# Designing a minibinder for an Enterobacteriaceae tail fiber assembly protein

The site on this tail fiber assembly protein mixes exposed aromatic and aliphatic side chains with charged, mostly acidic ones. A binder must cover the nonpolar surface while accommodating the charges beside it. All structures and effects described here are computed, and none comes from a binding measurement.

Target sequence: MIINNFTLSRLEQVEGYTVGHLTSEDGQDWYESQILFDENKLKIEFESNGLITRLSMDVSELWPLGKSVADIELKNIPKGVNEKGMWIFDGVNVVAIPVDYTADAIAQKKELINAASQIIEIIQDAEELDLGRIGESQNLIVWRKYRIELNRVDVSLAPDIKWPEKPSP

Starting binder, 63 residues: QLSPKEFVKEAKEKVSDGKYIAEYVSEKGKPFVFHFDENGVVFVSLKKGSKSEPSGVTFRKLQ

Here is the predicted structure of the unmutated complex.
């Protein structure tokens, strides 16, 4: 069973709570359509690109606002499936998203260099304003060496990168 | 157990994790479900067909 593209169709006040109502692109109400899903199958909530956002055996735990729902036979569910954005429904099968280790390493390298640069700038500001603490010059040297080592990291070795050890405060 | 208002407030602090829903059965026996998005917006739905004893808010961890 697949029902596509629920949108918020109205709001209802029930005992002081604002309860949402969803309607699918083919005009089905979310609450009325829940019985169409097999209780013995895994219900998956997914985006238009297939990205799985929620899983449950209890369809009432899903909230497919801007999303679609399908039920899948348990025997067809890969081990390790989760809601962490690593899984796609292609319209027939649930499949894992390939990990791009190099892209992840590039992003990590950039983030660590930026963080080190911010710390180096704070230490430099303290020295310029004569607000430095004892050991601040040695601390600057340690952080600058760390940033140099980060800049030399070869991201093509991902996921087996030996990252430089972050300096202690 | 937390009241519905207290749970909504606490759950906003957990929204980045995305791992919980909340359930509450009112004094009239209506079963509410609270859903959270990544921005801390809360949506409320009803469980179909359930009649249950009134309860406080309970957490259900998503898988």
């Amino acid at each position: 069973m697949i029902i596509n593209n629920f949108t918020l169709s109205r709001l209802e006040q029930v005992e002081g709570y604002t309860v949402g109502h969803l309607t699918s692109e083919d005009g089905q109400d979310w609450y009325e359509s829940q019985i169409l899903f097999d209780e013995n199958k895994l219900k998956i909530e997914f985006e238009s690109n297939g990205l799985i956002t929620r899983l449950s055996m209890d369809v009432s735990e899903l909230w497919p606002l801007g999303k679609s729902v399908a039920d899948i036979e348990l025997k067809n569910i890969p081990k390790g499936v989760n809601e962490k954005g690593m899984w796609i429904f292609d319209g027939v099968n649930v499949v894992a998203i390939p990990v791009d280790y190099t892209a992840d390493a590039i992003a990590q390298k950039k983030e660590l260099i930026n963080a080190a640069s911010q710390i180096i700038e704070i230490i430099q500001d303290a020295e310029e304003l004569d607000l430095g603490r004892i050991g601040e010059s040695q601390n600057l040297i340690v952080w600058r060496k760390y940033r140099i080592e980060l800049n030399r990291v070869d991201v093509s070795l991902a996921p087996d990168i030996k990252w430089p050890e972050k300096p202690s405060p | 157990q937390l009241s519905p208002k207290e749970f909504v407030k606490e759950a906003k602090e957990k929204v980045s994790d995305g791992k919980y829903i909340a359930e509450y059965v009112s004094e009239k026996g209506k079963p509410f479900v609270f859903h959270f998005d990544e921005n801390g917006v809360v949506f409320v739905s009803l469980k179909k067909g359930s009649k249950s004893e009134p309860s406080g808010v309970t957490f259900r961890k998503l898988q």

Each round mutates the parent sequence, the best design so far, and is judged against it. Mutated positions always belong to the binder.

## The aromatic surface and acidic rim

Round 1 tests p.Tyr24Phe + p.Lys48Phe, and the predicted call for binding is flat. On strand 1, Phe24 loses the steady contact that tyrosine makes with target Tyr17. In a loop, Phe48 rests against target Tyr31, as lysine does. The pair offers no net advantage and is not kept.

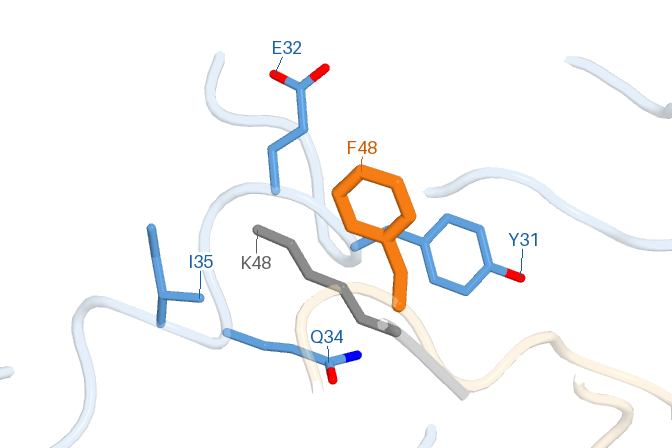
The p.Lys48Phe site with target Tyr31, Glu32, Gln34 and Ile35, showing the old side chain in gray, the new in orange and target residues in blue. Only one of the repeated predictions is pictured each time, with dashes for its possible hydrogen bonds; the description keeps to bonds found in a majority of the models.

In round 2, the p.Phe32His + p.Leu62Met variant is predicted to perform worse than the parent sequence. Phe32, on strand 2, covers target Val14, Glu15, Tyr17 and Val19, while loop residue Leu62 lies against target Arg54. The variant cannot be placed reliably. A polar histidine may suit the largely nonpolar patch poorly, but the mutations are not separated.

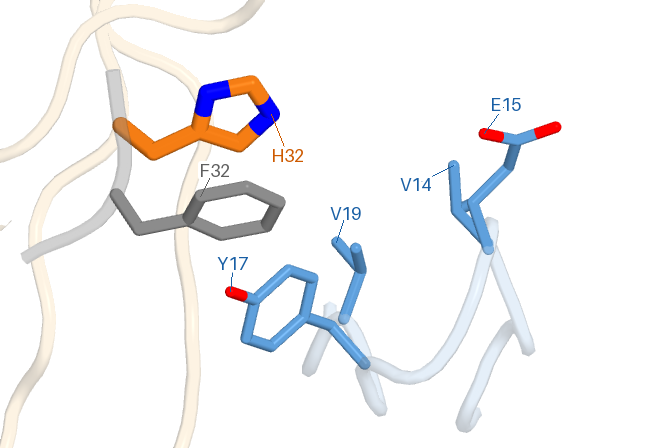
The p.Phe32His site with target Val14, Glu15, Tyr17 and Val19.

Round 3 introduces p.Lys47Glu, and the modelled hold on the target is far looser. Loop residue Lys47 forms a salt bridge with target Asp58 and touches Ser60. The variant's position is uncertain, but glutamate probably replaces that attraction with repulsion.

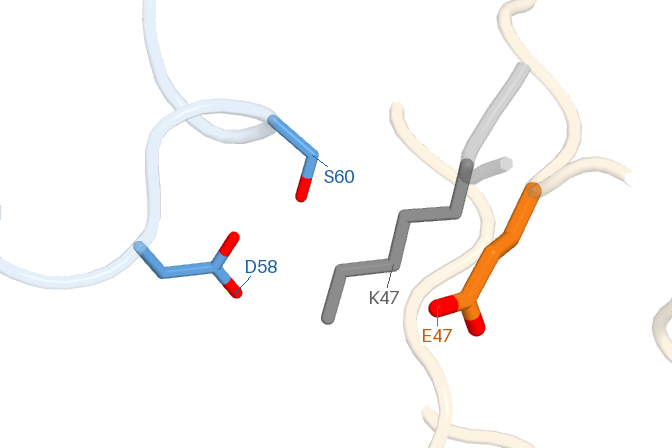
The p.Lys47Glu variant overlaid on the parent pose, with target Asp58 and Ser60.

Given p.Lys47Leu in round 4, predicted binding drops. Again no reliable placement emerges. Leucine cannot pair with target Asp58, but does not repel it either. Its smaller penalty suggests that losing the positive charge and adding a negative one each carry a cost.

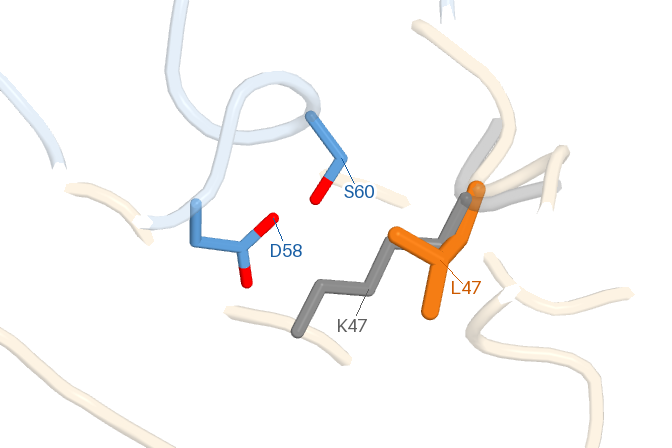
The p.Lys47Leu site with target Asp58 and Ser60.

## The central strands

After p.Phe43His + p.Lys47Glu in round 5, predicted affinity is greatly reduced. Phe43, on strand 3, contacts target Trp63 and Leu65, and the variant has no dependable pose. The charge reversal alone already carries a large penalty, so little can be learned about histidine.

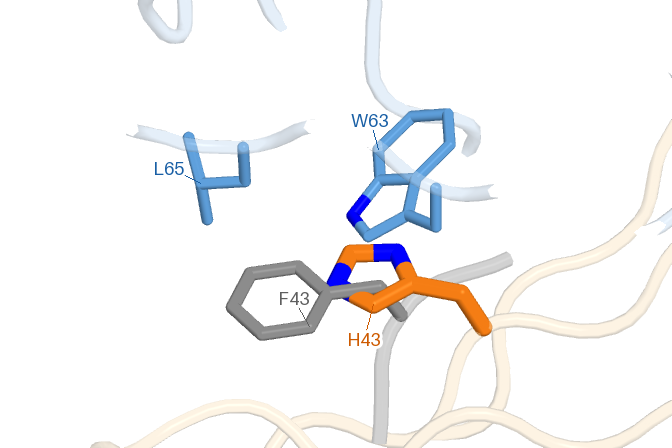
The p.Phe43His site, with the variant overlaid on the parent pose, beside target Trp63 and Leu65.

For p.Phe43Met in round 6, the computed call is essentially no change in binding. Methionine keeps target Trp63 but gives up Leu65, and binder Leu46 gains contact with target Tyr31. An aromatic ring appears unnecessary here, although the parent sequence stays.

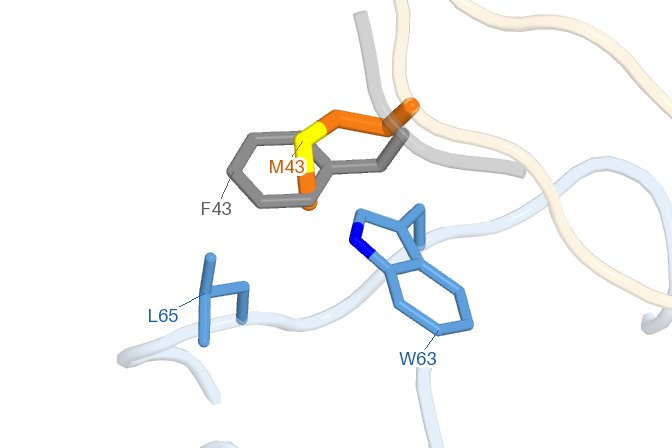
The p.Phe43Met site with target Trp63 and Leu65.

Round 7's p.Phe32Leu + p.Leu46Val variant is predicted to perform far worse than the parent sequence. Phe32 and strand 3 residue Leu46 both touch target Val19. Shrinking both may leave this patch poorly covered, though the variant's placement is too uncertain to confirm that.

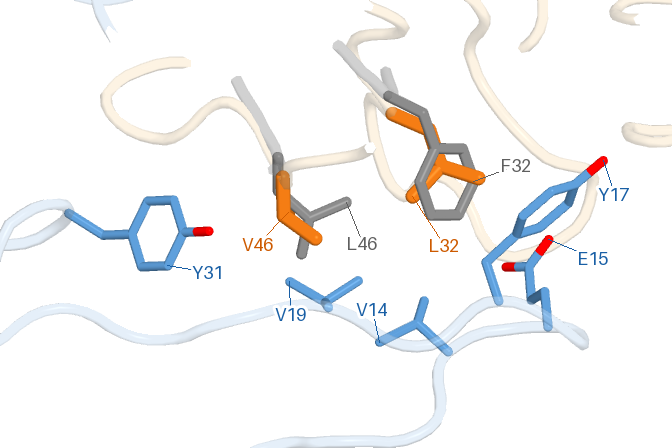
The p.Phe32Leu + p.Leu46Val sites with target Val14, Glu15, Tyr17, Val19 and Tyr31.

With p.Tyr24Ile + p.His35Arg in round 8, the modelled hold is much looser. Tyr24 normally meets target Tyr17, and His35, on strand 2, meets Trp63. No reliable arrangement is found. Arginine could be repelled by nearby target Arg54, but either mutation may be responsible.

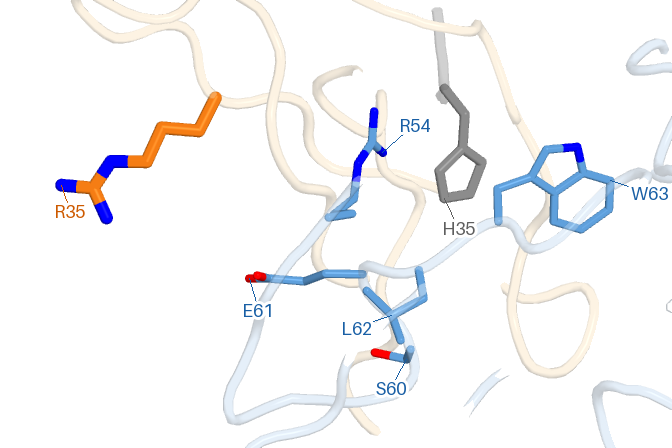
The p.His35Arg site, with the variant overlaid on the parent pose, beside target Arg54, Ser60, Glu61, Leu62 and Trp63.

Given p.Val44Met + p.Arg60Gly in round 9, predicted binding falls sharply. Val44, on strand 3, touches target Val19 and makes a backbone hydrogen bond with Gly20. Arg60, on strand 4, forms a salt bridge with target Glu61. The variant's pose is unresolved; methionine may crowd the strand contact, while glycine removes the charge and may loosen its own strand.

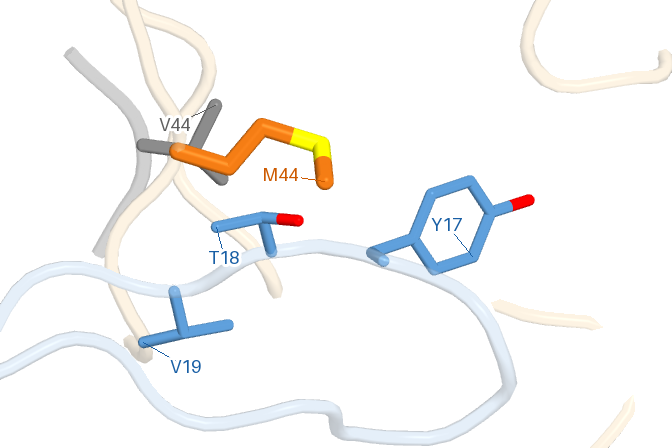
The p.Val44Met site with target Tyr17, Thr18 and Val19.

After p.Phe43Ala in round 10, predicted affinity is improved. Alanine still reaches target Trp63 but not Leu65, and the contact between binder Tyr24 and target Tyr17 fades. These losses do not explain the gain; possibly a small side chain lets the sheet settle more comfortably. This variant becomes the parent sequence.

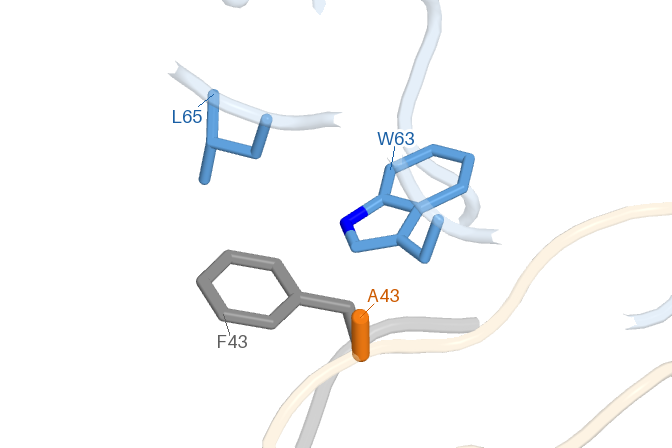
The p.Phe43Ala site with target Trp63 and Leu65.

## The binder's C-terminal segment

For p.Gln63Asn in round 11, predicted binding is about level. Both versions of the terminal residue make a backbone hydrogen bond to target Glu83, which plausibly explains why side-chain length matters little. Gln63 stays.

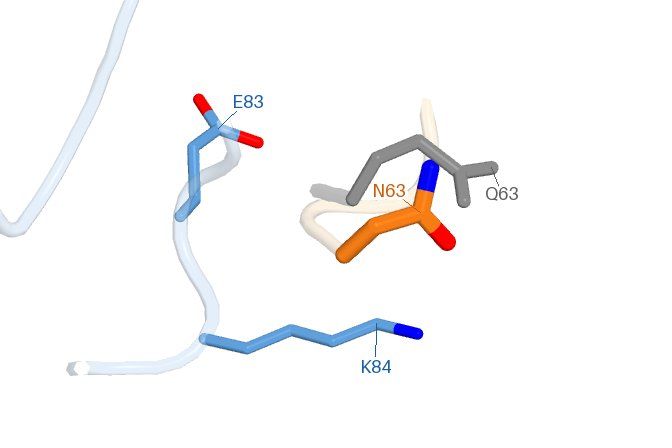
The p.Gln63Asn site with target Glu83 and Lys84.

In round 12, the p.Tyr24Glu + p.Arg60Thr variant is expected to bind far more weakly than the parent sequence. Tyr24 now only grazes target Tyr17, whereas Arg60 lies along target Glu61, pairs with its charge and hydrogen-bonds to the Leu55 backbone. The variant cannot be positioned with confidence. Threonine lacks arginine's reach and charge, though Glu24 may also contribute.

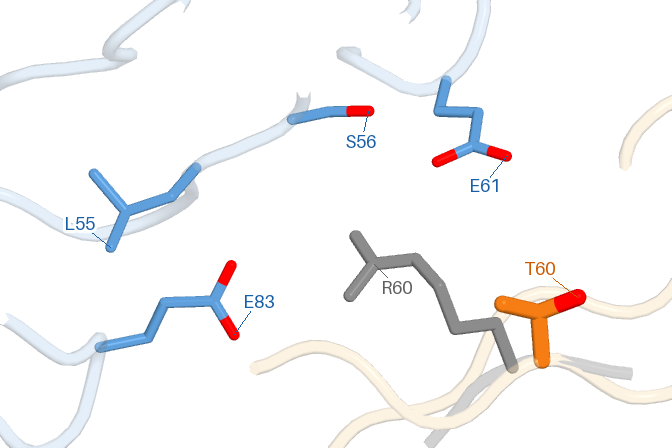
The p.Arg60Thr site with target Leu55, Ser56, Glu61 and Glu83.

Round 13 combines p.Phe34Thr + p.Arg60Tyr, and the computed hold is far looser. The mutations remove a strand 2 ring that contacts target Tyr17 and the charge that pairs with Glu61, leaving no trustworthy pose. Every replacement of Arg60 fares badly, which suggests that it matters, but each comes with a second mutation.

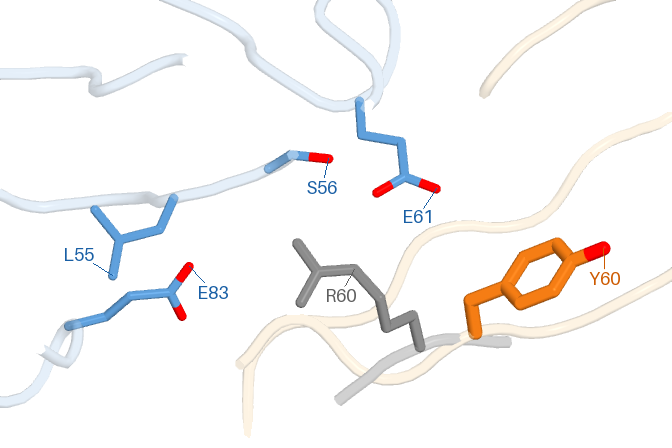
The p.Arg60Tyr site with target Leu55, Ser56, Glu61 and Glu83.

## The surface between target Val19 and Tyr31

Given p.Leu46Ala in round 14, predicted binding drops. Leucine spans target Val19 and Tyr31 and makes a backbone hydrogen bond to the latter; alanine retains only the Tyr31 packing. The binder shifts, gaining contacts at target Gly16 and Tyr17, but its Ile21 leaves target Glu61 and its Lys19 approaches the like-charged target Arg54. Leucine's reach seems to steady the pose.

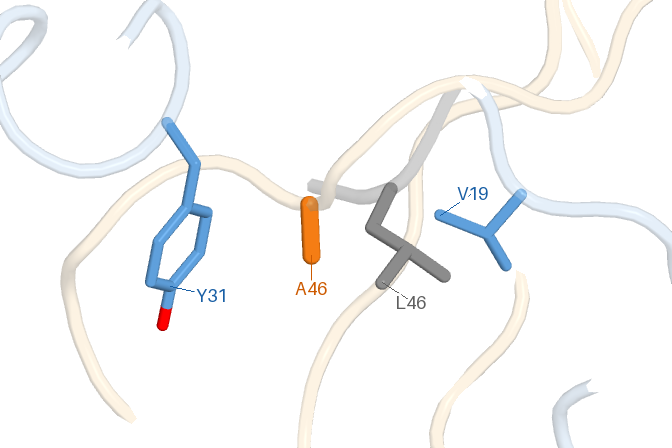
The p.Leu46Ala site with target Val19 and Tyr31.

After p.Ala43Ser + p.Leu46Val in round 15, predicted affinity is reduced. Serine still touches target Trp63, while valine keeps Val19 but loses Tyr31. Despite some new contacts elsewhere, binder Lys47 loses its salt bridge to target Asp58, and Gln63 its bond to Glu83. This fits a need for length at position 46, although serine's share is unknown.

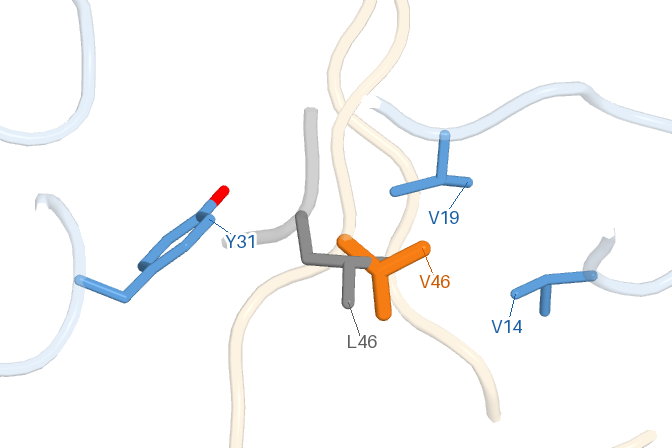
The p.Leu46Val site with target Val14, Val19 and Tyr31.

## The pocket beside target Glu61

For p.Glu23Lys + p.His35Phe in round 16, predicted binding is up by a large margin. On strand 1, Glu23 faces the like charges of target Asp58 and Glu61; lysine forms salt bridges with both. Phe35 gives up histidine's hydrogen bond to target Arg54 but nestles against Arg54, Glu61, Leu62 and Trp63.

Binder Lys48 also gains a salt bridge with target Glu32 and a backbone bond to Gln34, and Pro4 reaches target Glu15, while Gln63 releases target Glu83. Charge matching and fuller packing may both help, but neither mutation is tested alone. The pair enters the parent sequence.

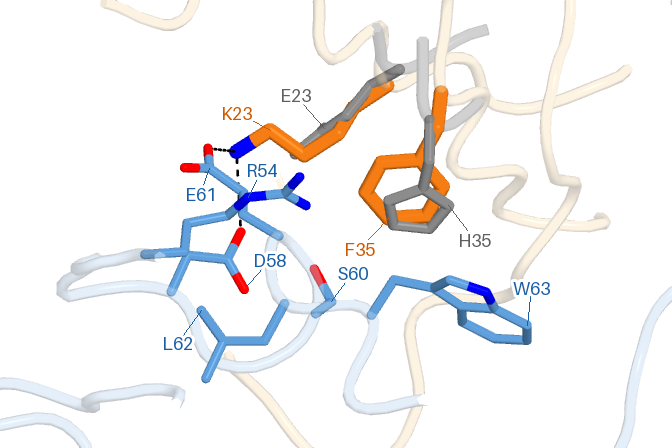
The p.Glu23Lys + p.His35Phe sites with target Arg54, Asp58, Ser60, Glu61, Leu62 and Trp63.

## The binder's helix

In round 17, the p.Pro4Leu variant is predicted to perform worse than the parent sequence. Pro4, at the start of the helix, touches target Glu15 and Tyr17; leucine keeps only Tyr17. Binder Ser26 and Lys28 also lose target Glu15, and Lys30 loses Val14. Compact, rigid proline may help seat this whole edge.

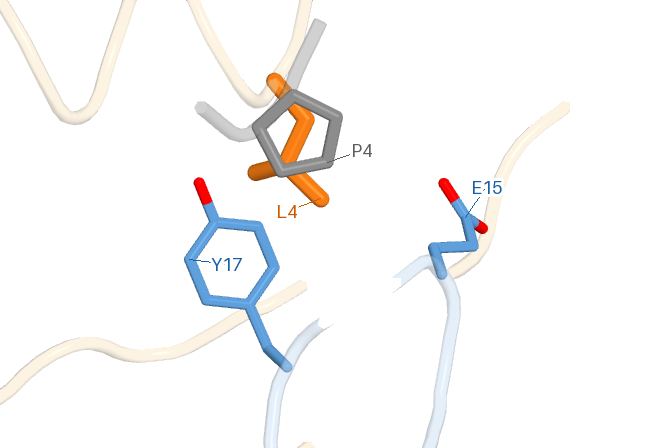
The p.Pro4Leu site with target Glu15 and Tyr17.

## What the target wants from a binder

The best design comes from round 16 and carries p.Glu23Lys + p.His35Phe + p.Phe43Ala. It is predicted to bind far better than the starting binder, with a confidently modelled interface.

Final sequence: QLSPKEFVKEAKEKVSDGKYIAKYVSEKGKPFVFFFDENGVVAVSLKKGSKSEPSGVTFRKLQ

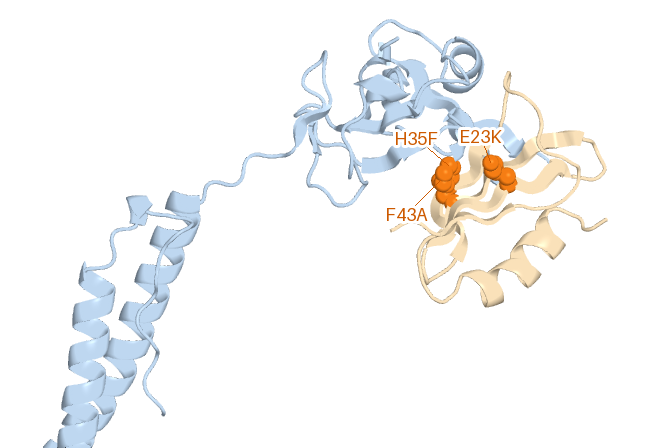
The final complex, with the target in pale blue, the binder in pale orange and side chains that differ from the start as orange spheres.

The predictions favor positive charge facing target Asp58 and Glu61, supplied by binder Lys23, Lys47 and Arg60, with direct evidence strongest for Lys47. Around target Trp63, they favor phenylalanine at binder position 35, tested only alongside Lys23, and a small alanine at 43.

On the target's nonpolar strand surface, the models favor Leu46 spanning Val19 and Tyr31, and Pro4 beside Glu15 and Tyr17. Binder Phe32, Phe34 and Val44 also appear worth keeping, though only paired mutations support this. The predictions argue against acidic side chains near target Asp58 and Glu61, shortening binder Leu46, and stripping rings from the surface around target Val14 and Tyr17.